# Designing a minibinder against a bacterial 3'-5' exonuclease

The target is a 3'-5' exonuclease from Alphaproteobacteria, possibly one domain of the full protein.

Target sequence: MTNTDSERCLEDLARRLEASGDFRVLRRLKLSERIEPSDGVQTRTGMFLDVESTGLDVRVSEIIEISVTPFEYGLDERIVSVGQPLHQFNEPADPIPAEITAITGLTDELVAGHRLDIPAIEAFVEQANIIIAHNAAFDRPLVERISPIFSAKPWACTMCDVPWKEEGVEGRRLSELLSGFKYFFDAHRAVDDCEAGIALLTMTLPKSGERVLSSVLRTARQPTWRIFADAAPFEMKDVLKHRGYKWNADRALGPRAWWKEVPSDLVDAEVDFLQSEIFRSPVRLPMFEITAFQRYSMRAI

Starting minibinder, 80 residues: GLEEIERWLEEKAEPVYRQARKETKTDAETFLRLVDAAEDQLQLNMDELAILLKALFRKFKEFRAKVEEAEANGGGERKN

Co-folded model of the target and the binder:
Amino acid sequence: MTNTDSERCLEDLARRLEASGDFRVLRRLKLSERIEPSDGVQTRTGMFLDVESTGLDVRVSEIIEISVTPFEYGLDERIVSVGQPLHQFNEPADPIPAEITAITGLTDELVAGHRLDIPAIEAFVEQANIIIAHNAAFDRPLVERISPIFSAKPWACTMCDVPWKEEGVEGRRLSELLSGFKYFFDAHRAVDDCEAGIALLTMTLPKSGERVLSSVLRTARQPTWRIFADAAPFEMKDVLKHRGYKWNADRALGPRAWWKEVPSDLVDAEVDFLQSEIFRSPVRLPMFEITAFQRYSMRAI
Amino acid sequence: GLEEIERWLEEKAEPVYRQARKETKTDAETFLRLVDAAEDQLQLNMDELAILLKALFRKFKEFRAKVEEAEANGGGERKN
């Protein structure tokens, strides 16, 4: 009996347990089993990126671990291969906080003497057509601080660029999402968050039937517009806040004003609302197009 | 268009880099200043922005290497 025959037998047992209605069965995630090799197709290079840091504040925290795993996908948006990862540690200036060690398993001893090899990272990432992270609003600003290559690439986010709520999916942590697809992975083993993230991209969304990678890429290709209600009357702040506007206090990121990001096809309607209901005049409004090249960046925060 | 992008990269980018390098503390800040300057001076659609960013990062590495070589040979020094 071969290992393949034993695995088919175990999968039959798992399906029988699930069919009983009394069990949920999680399978160990095996990324290699999800890859759909194809000869002679044109491909693009995606890179799944994950970092660990000394804290949650992306402006001041230091990267202590970076992992980048390349994968090739065809025009049909199927993943055809996964390449060798780039993986590096970095010793931070101050000792790693105990709460970070408790979460990540990273200790001062493990990272001691390591420094990020920035030229190697730049050469590796230059191959990417897109960088994908789970919660890119965390990872992108951190890596942008170590090299501008990360500001020169388009990004997407498996947490934010997939309509998980509309798909009826609960949870947003990578492990929770994979459990919903009946898989688990062990972060203390060879499978890391990048491999788990790539595996998530291969899954089929439960309501739409769309592949996760296809959903991410479709969202990444759609520009949005950041509209600033510059000099809005102070008495209108609660109306703006209730409508989903956020306050920008940093002049480096745009006017100090309430702002909202809307899809391109809704820009005219939102401008009409601001002119008619907030300003009550045909004012010009500062607006900026946001593409995957700016999304989740320090400049777009 | 592409001709305007190439002209800007050849004629304007290096002076902008040198000024931005003096005013910022990190390569990331310097590069974002270059991108902002290019976007301000060029009317770019999304495809043109992608072309610009790829070419601009290659130019950025060239400018950085040139300035760092001069600094190592007794030139100025940048603080981080």

The target's site includes Glu122, Glu126, Pro148, Ile149, Ser151 and Ala152 in helices, and Thr291, Phe293, Gln294 and Arg299 in loops. The binder faces it with helices 2 and 3.

All structures and outcomes here come from computation, not from experiment. Each round alters the template, meaning the best design so far, and is compared with it. Changed residues always belong to the binder.

## Round 1: Phe57 to Leu

What happens when leucine replaces this helix 3 phenylalanine?

Result: The variant is a far poorer predicted binder. Phe57 lies against the target's Glu122, Pro148 and Ile149, whereas the leucine variant cannot be placed reliably. The smaller side chain may cover too little of this patch.

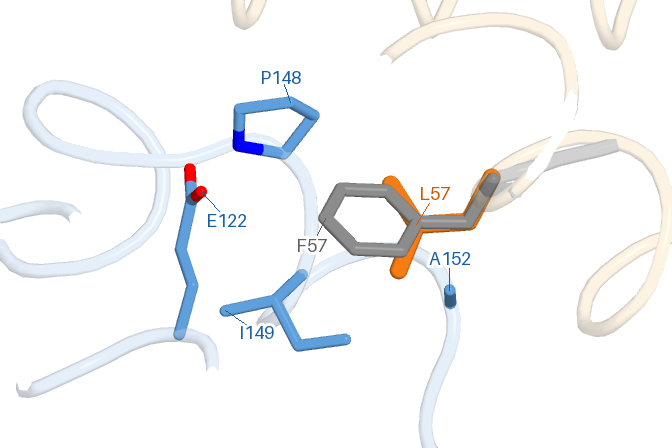
Phe57 to Leu, overlaid on the template's pose near target Glu122, Pro148 and Ile149, with the old side chain gray, the new one orange and target residues blue. These views use one predicted model apiece and draw its polar contacts as dashes; the description keeps to bonds found in a majority of the models.

## Round 2: Phe31 to Leu

How does the same substitution fare in helix 2?

Result: The predicted effect is strongly negative. Phe31 covers the target's Pro148, Ser151 and Ala152, and with leucine no dependable complex emerges. Aromatic rings stack well on proline, which may be what is lost.

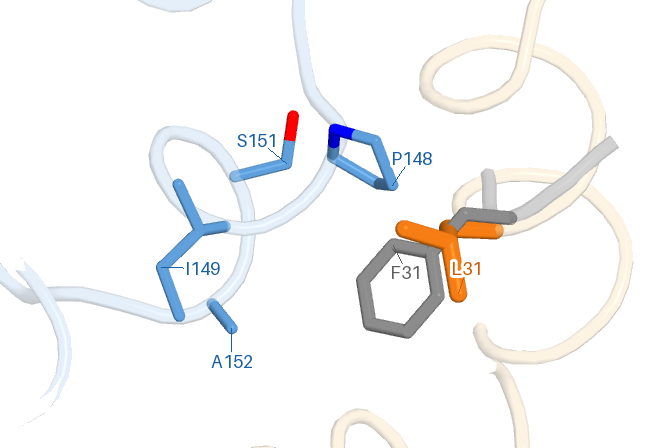
Phe31 to Leu, overlaid on the template's pose near target Pro148, Ser151 and Ala152.

## Round 3: Leu53 to Met

What does an unbranched side chain do here in helix 3?

Result: This design is predicted to bind more tightly. Met53 keeps leucine's contacts with the target's Ala152 and Phe293, and the binder's Met46 now reaches Phe293 too. Flexible methionine probably fits this nonpolar spot more closely. The design becomes the template.

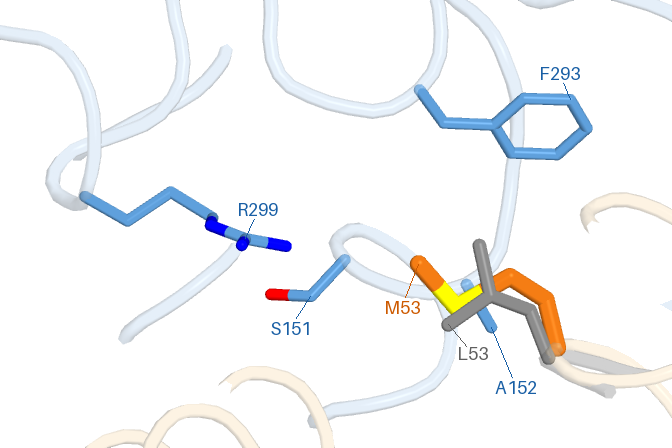
Leu53 to Met, with target Ala152 and Phe293.

## Round 4: Asp27 to Phe and Ala50 to Met

What follows from a larger, nonpolar residue in each helix?

Result: The pair is computed to be very unfavorable. In the template, Asp27 touches the target's Pro148 and Ala50 touches its Phe293. The variant's placement is uncertain, and either change could be responsible.

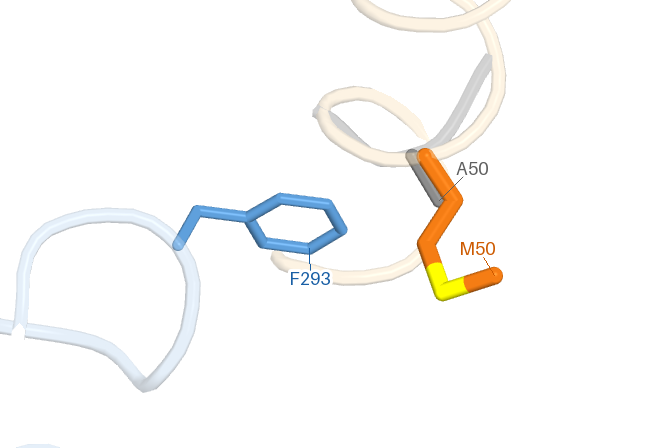
Ala50 to Met, with target Phe293.

## Round 5: Phe31 to Ile and Met46 to Leu

How do branched aliphatic residues perform at these positions?

Result: The design is predicted to bind much more weakly. Phe31 had rested on the target's Pro148, Ser151 and Ala152, and Met46, in helix 3, on its Thr291 and Phe293. No trustworthy arrangement remains, and this round alone cannot separate the changes.

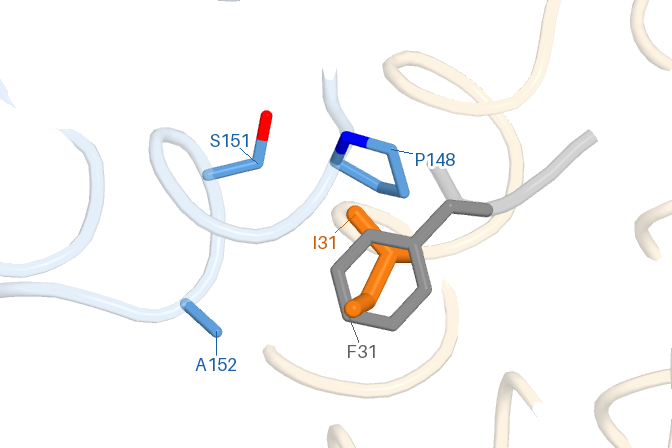
Phe31 to Ile, with target Pro148, Ser151 and Ala152.

## Round 6: Met53 to Gln

What if an amide of similar length replaces methionine?

Result: The change is predicted to be very harmful. Methionine's packing against the target's Ala152 and Phe293 gives way to an unresolved binding mode. Those nonpolar side chains offer an amide no hydrogen bonds, a likely reason.

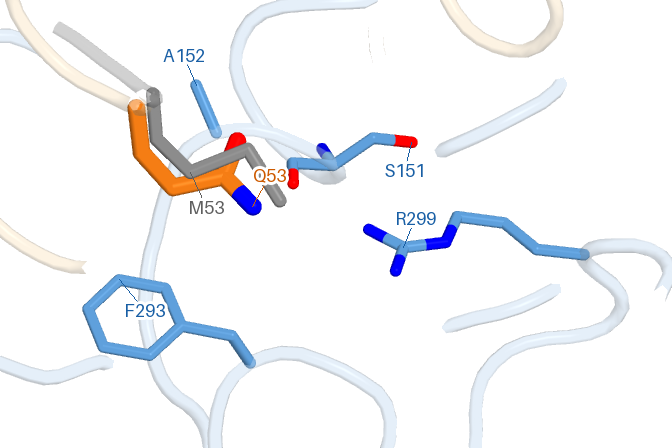
Met53 to Gln, with target Ala152 and Phe293.

## Round 7: Phe57 to Ile

How does isoleucine compare with the ring at 57?

Result: The variant is a poorer predicted binder. Ile57 still meets the target's Pro148 and Ile149 but loses Glu122, suggesting that it is too small to span the patch. The contacts do not explain why leucine's penalty is larger.

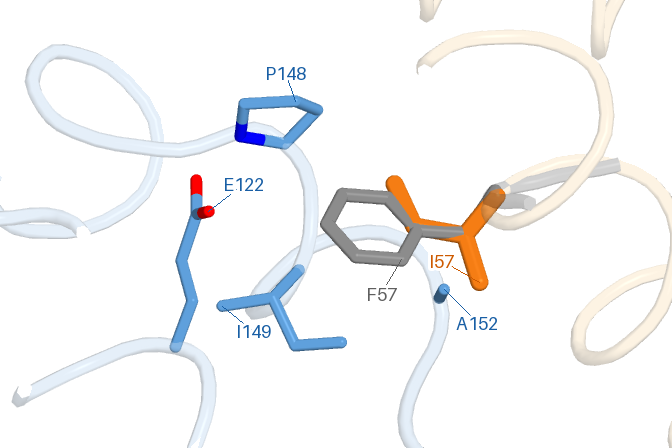
Phe57 to Ile, with target Glu122, Pro148 and Ile149.

## Round 8: Phe31 to Ile

What does this change do with Met46 left in place?

Result: It is computed to be highly unfavorable. With the ring gone from the target's Pro148, Ser151 and Ala152, the binder again has no reliable position. This change is enough to account for round 5, leaving the effect of Leu46 unknown.

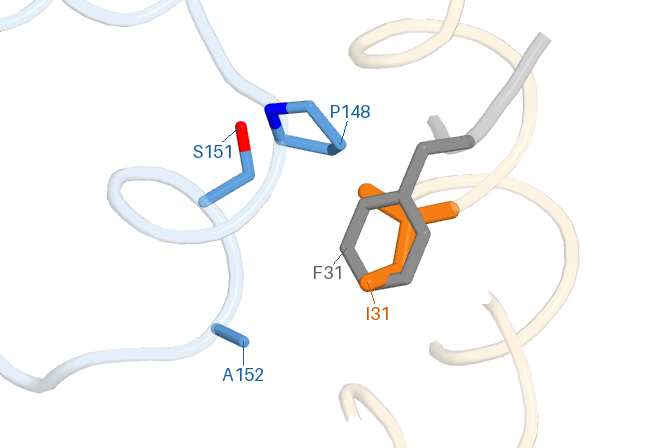
Phe31 to Ile, with target Pro148, Ser151 and Ala152.

## Round 9: Asp27 to Tyr

What comes of exchanging this helix 2 acid for an aromatic residue?

Result: The predicted effect is negative. Aspartate sits against the target's Pro148, while tyrosine only grazes it, so the bulkier group seems to fit poorly. A new hydrogen bond from the binder's Glu39 to the target's Gln294 does not compensate.

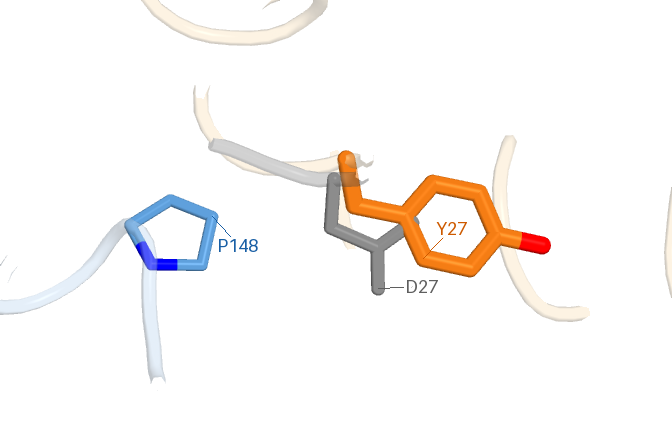
Asp27 to Tyr, with target Pro148.

## Round 10: Phe57 to Met

How does a long, flexible side chain fare at 57?

Result: Methionine is predicted to be harmful here. Like isoleucine, it keeps the target's Pro148 and Ile149 and gives up Glu122. Hydrophobicity alone apparently cannot replace a broad ring.

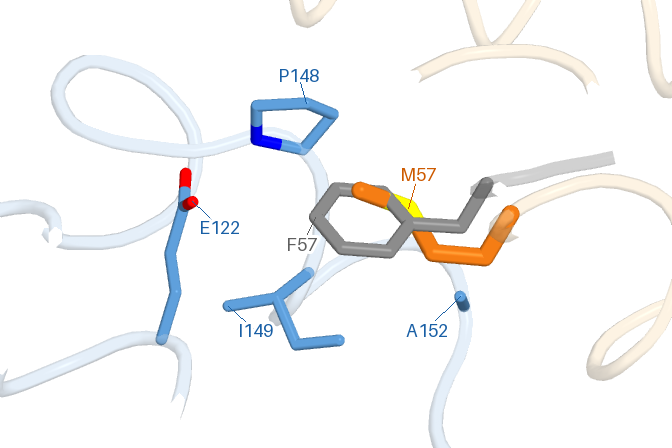
Phe57 to Met, with target Glu122, Pro148 and Ile149.

## Round 11: Glu39 to Lys

What does reversing this charge in helix 2 do?

Result: The reversal is predicted to be harmless, though no gain. Glu39's salt bridge to the target's Arg299 disappears, Lys39 merely brushes its Gln294, and the binder's Met46 leaves Phe293. That bridge appears dispensable, but the template keeps glutamate.

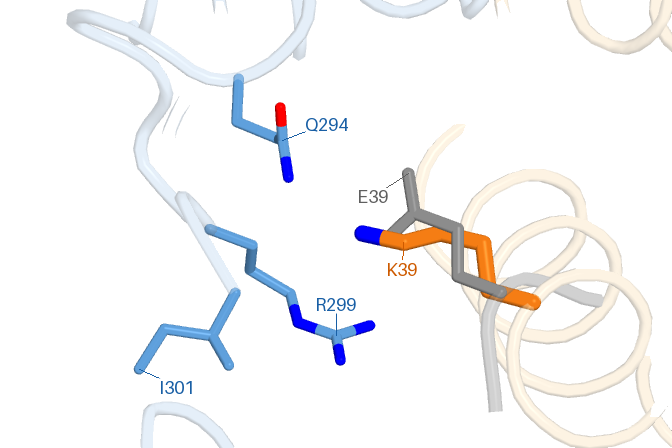
Glu39 to Lys, with target Gln294 and Arg299.

## Round 12: Leu32 to Tyr

What happens with a hydroxyl-bearing ring at this helix 2 position?

Result: The predicted effect is about neutral. Leu32 contacts the target's Met298 and Arg299. Tyr32 lies against Glu144, Ser151 and Arg299 and hydrogen-bonds to Glu144, Ser151 and Ser297. Elsewhere, binder Glu39 bonds to target Gln294, Phe57 reaches Ala152, and Arg58 pairs with Glu126. The cost of stripping water from polar groups may offset these additions, and Leu32 stays.

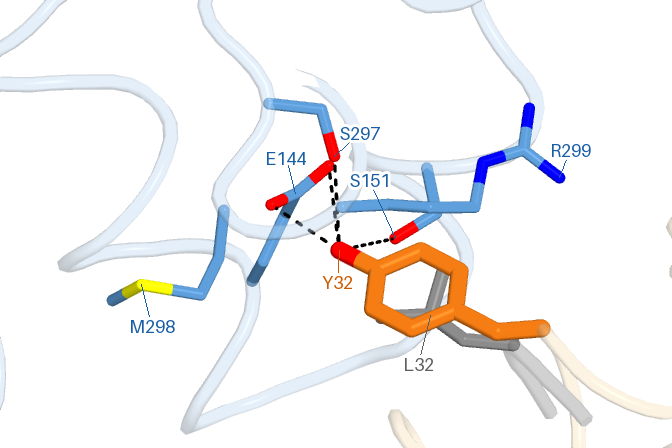
Leu32 to Tyr, with target Glu144, Ser151, Ser297 and Arg299.

## Round 13: Leu32 to Val

And what about a smaller side chain there?

Result: Predicted binding is essentially unchanged. Valine retains the target's Arg299 and drops Met298, so that contact seems to matter little. The template is kept.

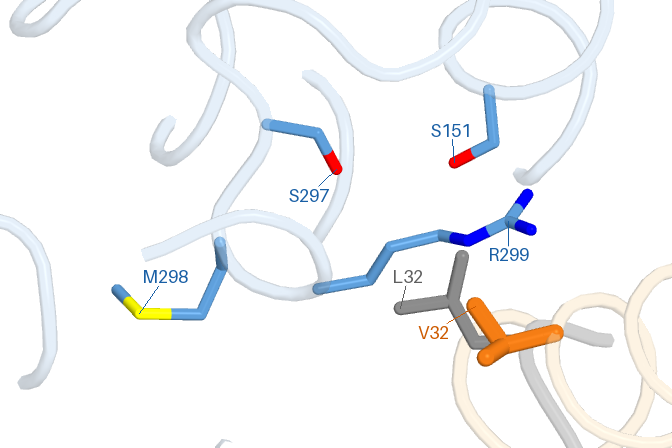
Leu32 to Val, with target Met298 and Arg299.

## Round 14: Leu32 to Trp

How does an indole ring behave at 32?

Result: The change is computed to be favorable. Trp32 leaves the target's Met298, packs against Ser151, Gln294 and Arg299, and hydrogen-bonds to Ser151. The binder's Arg58 gains a salt bridge to Glu126, while the Glu39 bridge to Arg299 and the Met46 contact with Phe293 are lost. Tyrosine also brought the Ser151 bond and Arg58 bridge, so the indole's broader surface is the likelier advantage. Trp32 joins Met53 in the template.

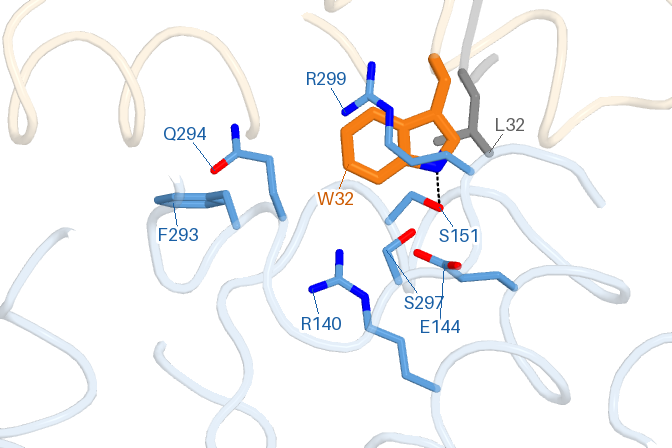
Leu32 to Trp, with target Ser151, Gln294 and Arg299.

## Round 15: Ala50 to Tyr and Phe57 to Trp

What is the effect of enlarging both helix 3 residues?

Result: Together they give a better predicted binder. Tyr50, like alanine, touches the target's Phe293. Trp57 holds Glu122, Pro148 and Ile149 and trades Ala152 for Glu126, while the binder's Leu49 gains Thr291. Wider aromatic coverage may help, though neither change can be credited alone. Both enter the template.

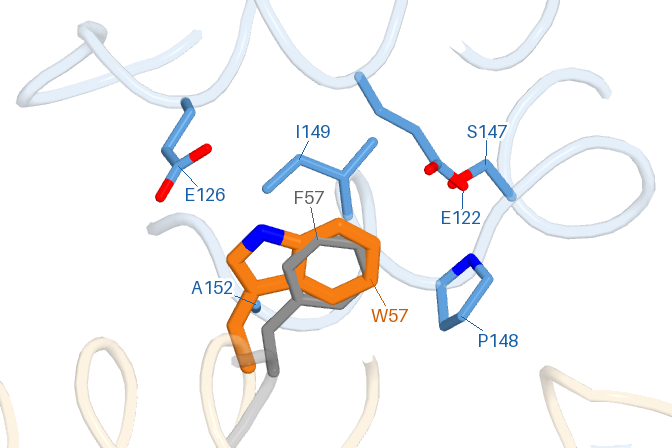
Phe57 to Trp, with target Glu122, Glu126, Pro148 and Ile149.

## Round 16: Met53 to Phe and Lys61 to Phe

What do phenylalanines do at these helix 3 positions?

Result: The design is predicted to bind far more weakly, and its placement is unreliable. Met53 had nestled against the target's Ala152 and Phe293, and Lys61 had formed a salt bridge with its Glu126. Crowding at 53, the lost charge at 61, or both could be the cause.

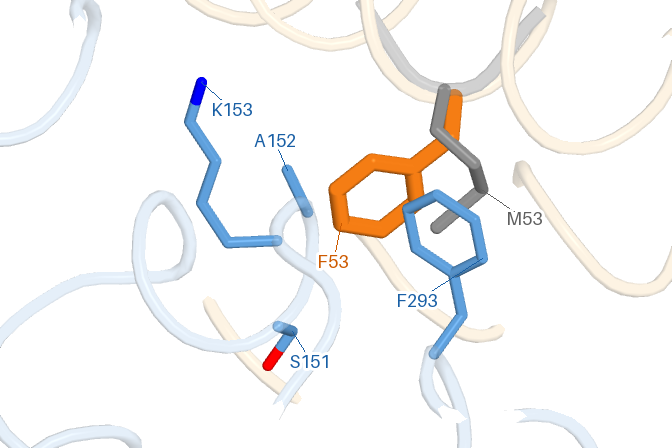
Met53 to Phe, overlaid on the template's pose near target Ala152 and Phe293.

## Round 17: Phe31 to Gln and Lys61 to Glu

What follows from an amide at 31 and an acid at 61?

Result: The predicted effect is severely negative, with no credible complex. Gln31 removes the ring from the target's Pro148, Ser151 and Ala152, and Glu61 puts a like charge where lysine paired with Glu126. Earlier rounds make position 31 a sufficient suspect, so the cost at 61 is unknown.

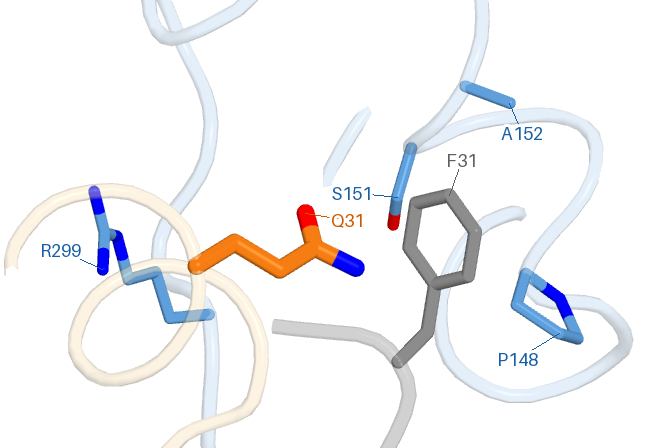
Phe31 to Gln, overlaid on the template's pose near target Pro148, Ser151 and Ala152.

## The resulting design

The best design is that of round 15, carrying Trp32, Tyr50, Met53 and Trp57. It is a far better predicted binder than the start, with a confidently modelled interface.

Final sequence: GLEEIERWLEEKAEPVYRQARKETKTDAETFWRLVDAAEDQLQLNMDELYILMKALWRKFKEFRAKVEEAEANGGGERKN

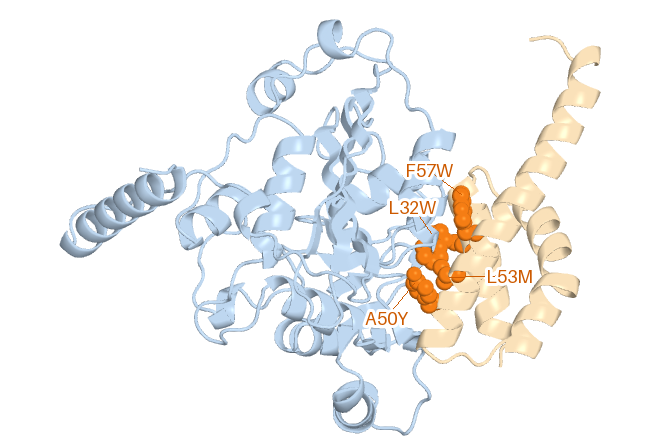
The final complex, with the target pale blue, the binder pale orange and side chains that differ from the start as orange spheres.

## What this target wants

The predictions favor aromatic rings around the target's Pro148: phenylalanine at binder position 31, and phenylalanine or tryptophan at 57, the latter tested only alongside Tyr50. They favor flexible, nonpolar methionine at 53, against the target's Ala152 and Phe293. Position 32 tolerates varied side chains, but only tryptophan improves on leucine.

Around this core, the modelled binder pairs Arg58 and Lys61 with the target's Glu126, Arg64 with Glu122, and Asp36 with Arg299. None of these salt bridges is tested alone, and the one from Glu39 appears expendable.

The predictions argue against aliphatic replacements at binder positions 31 and 57, a polar amide at 53 and a bulky ring at 27. Extra hydrogen bonds do not by themselves improve predicted binding, and well-fitted nonpolar packing seems to count for more.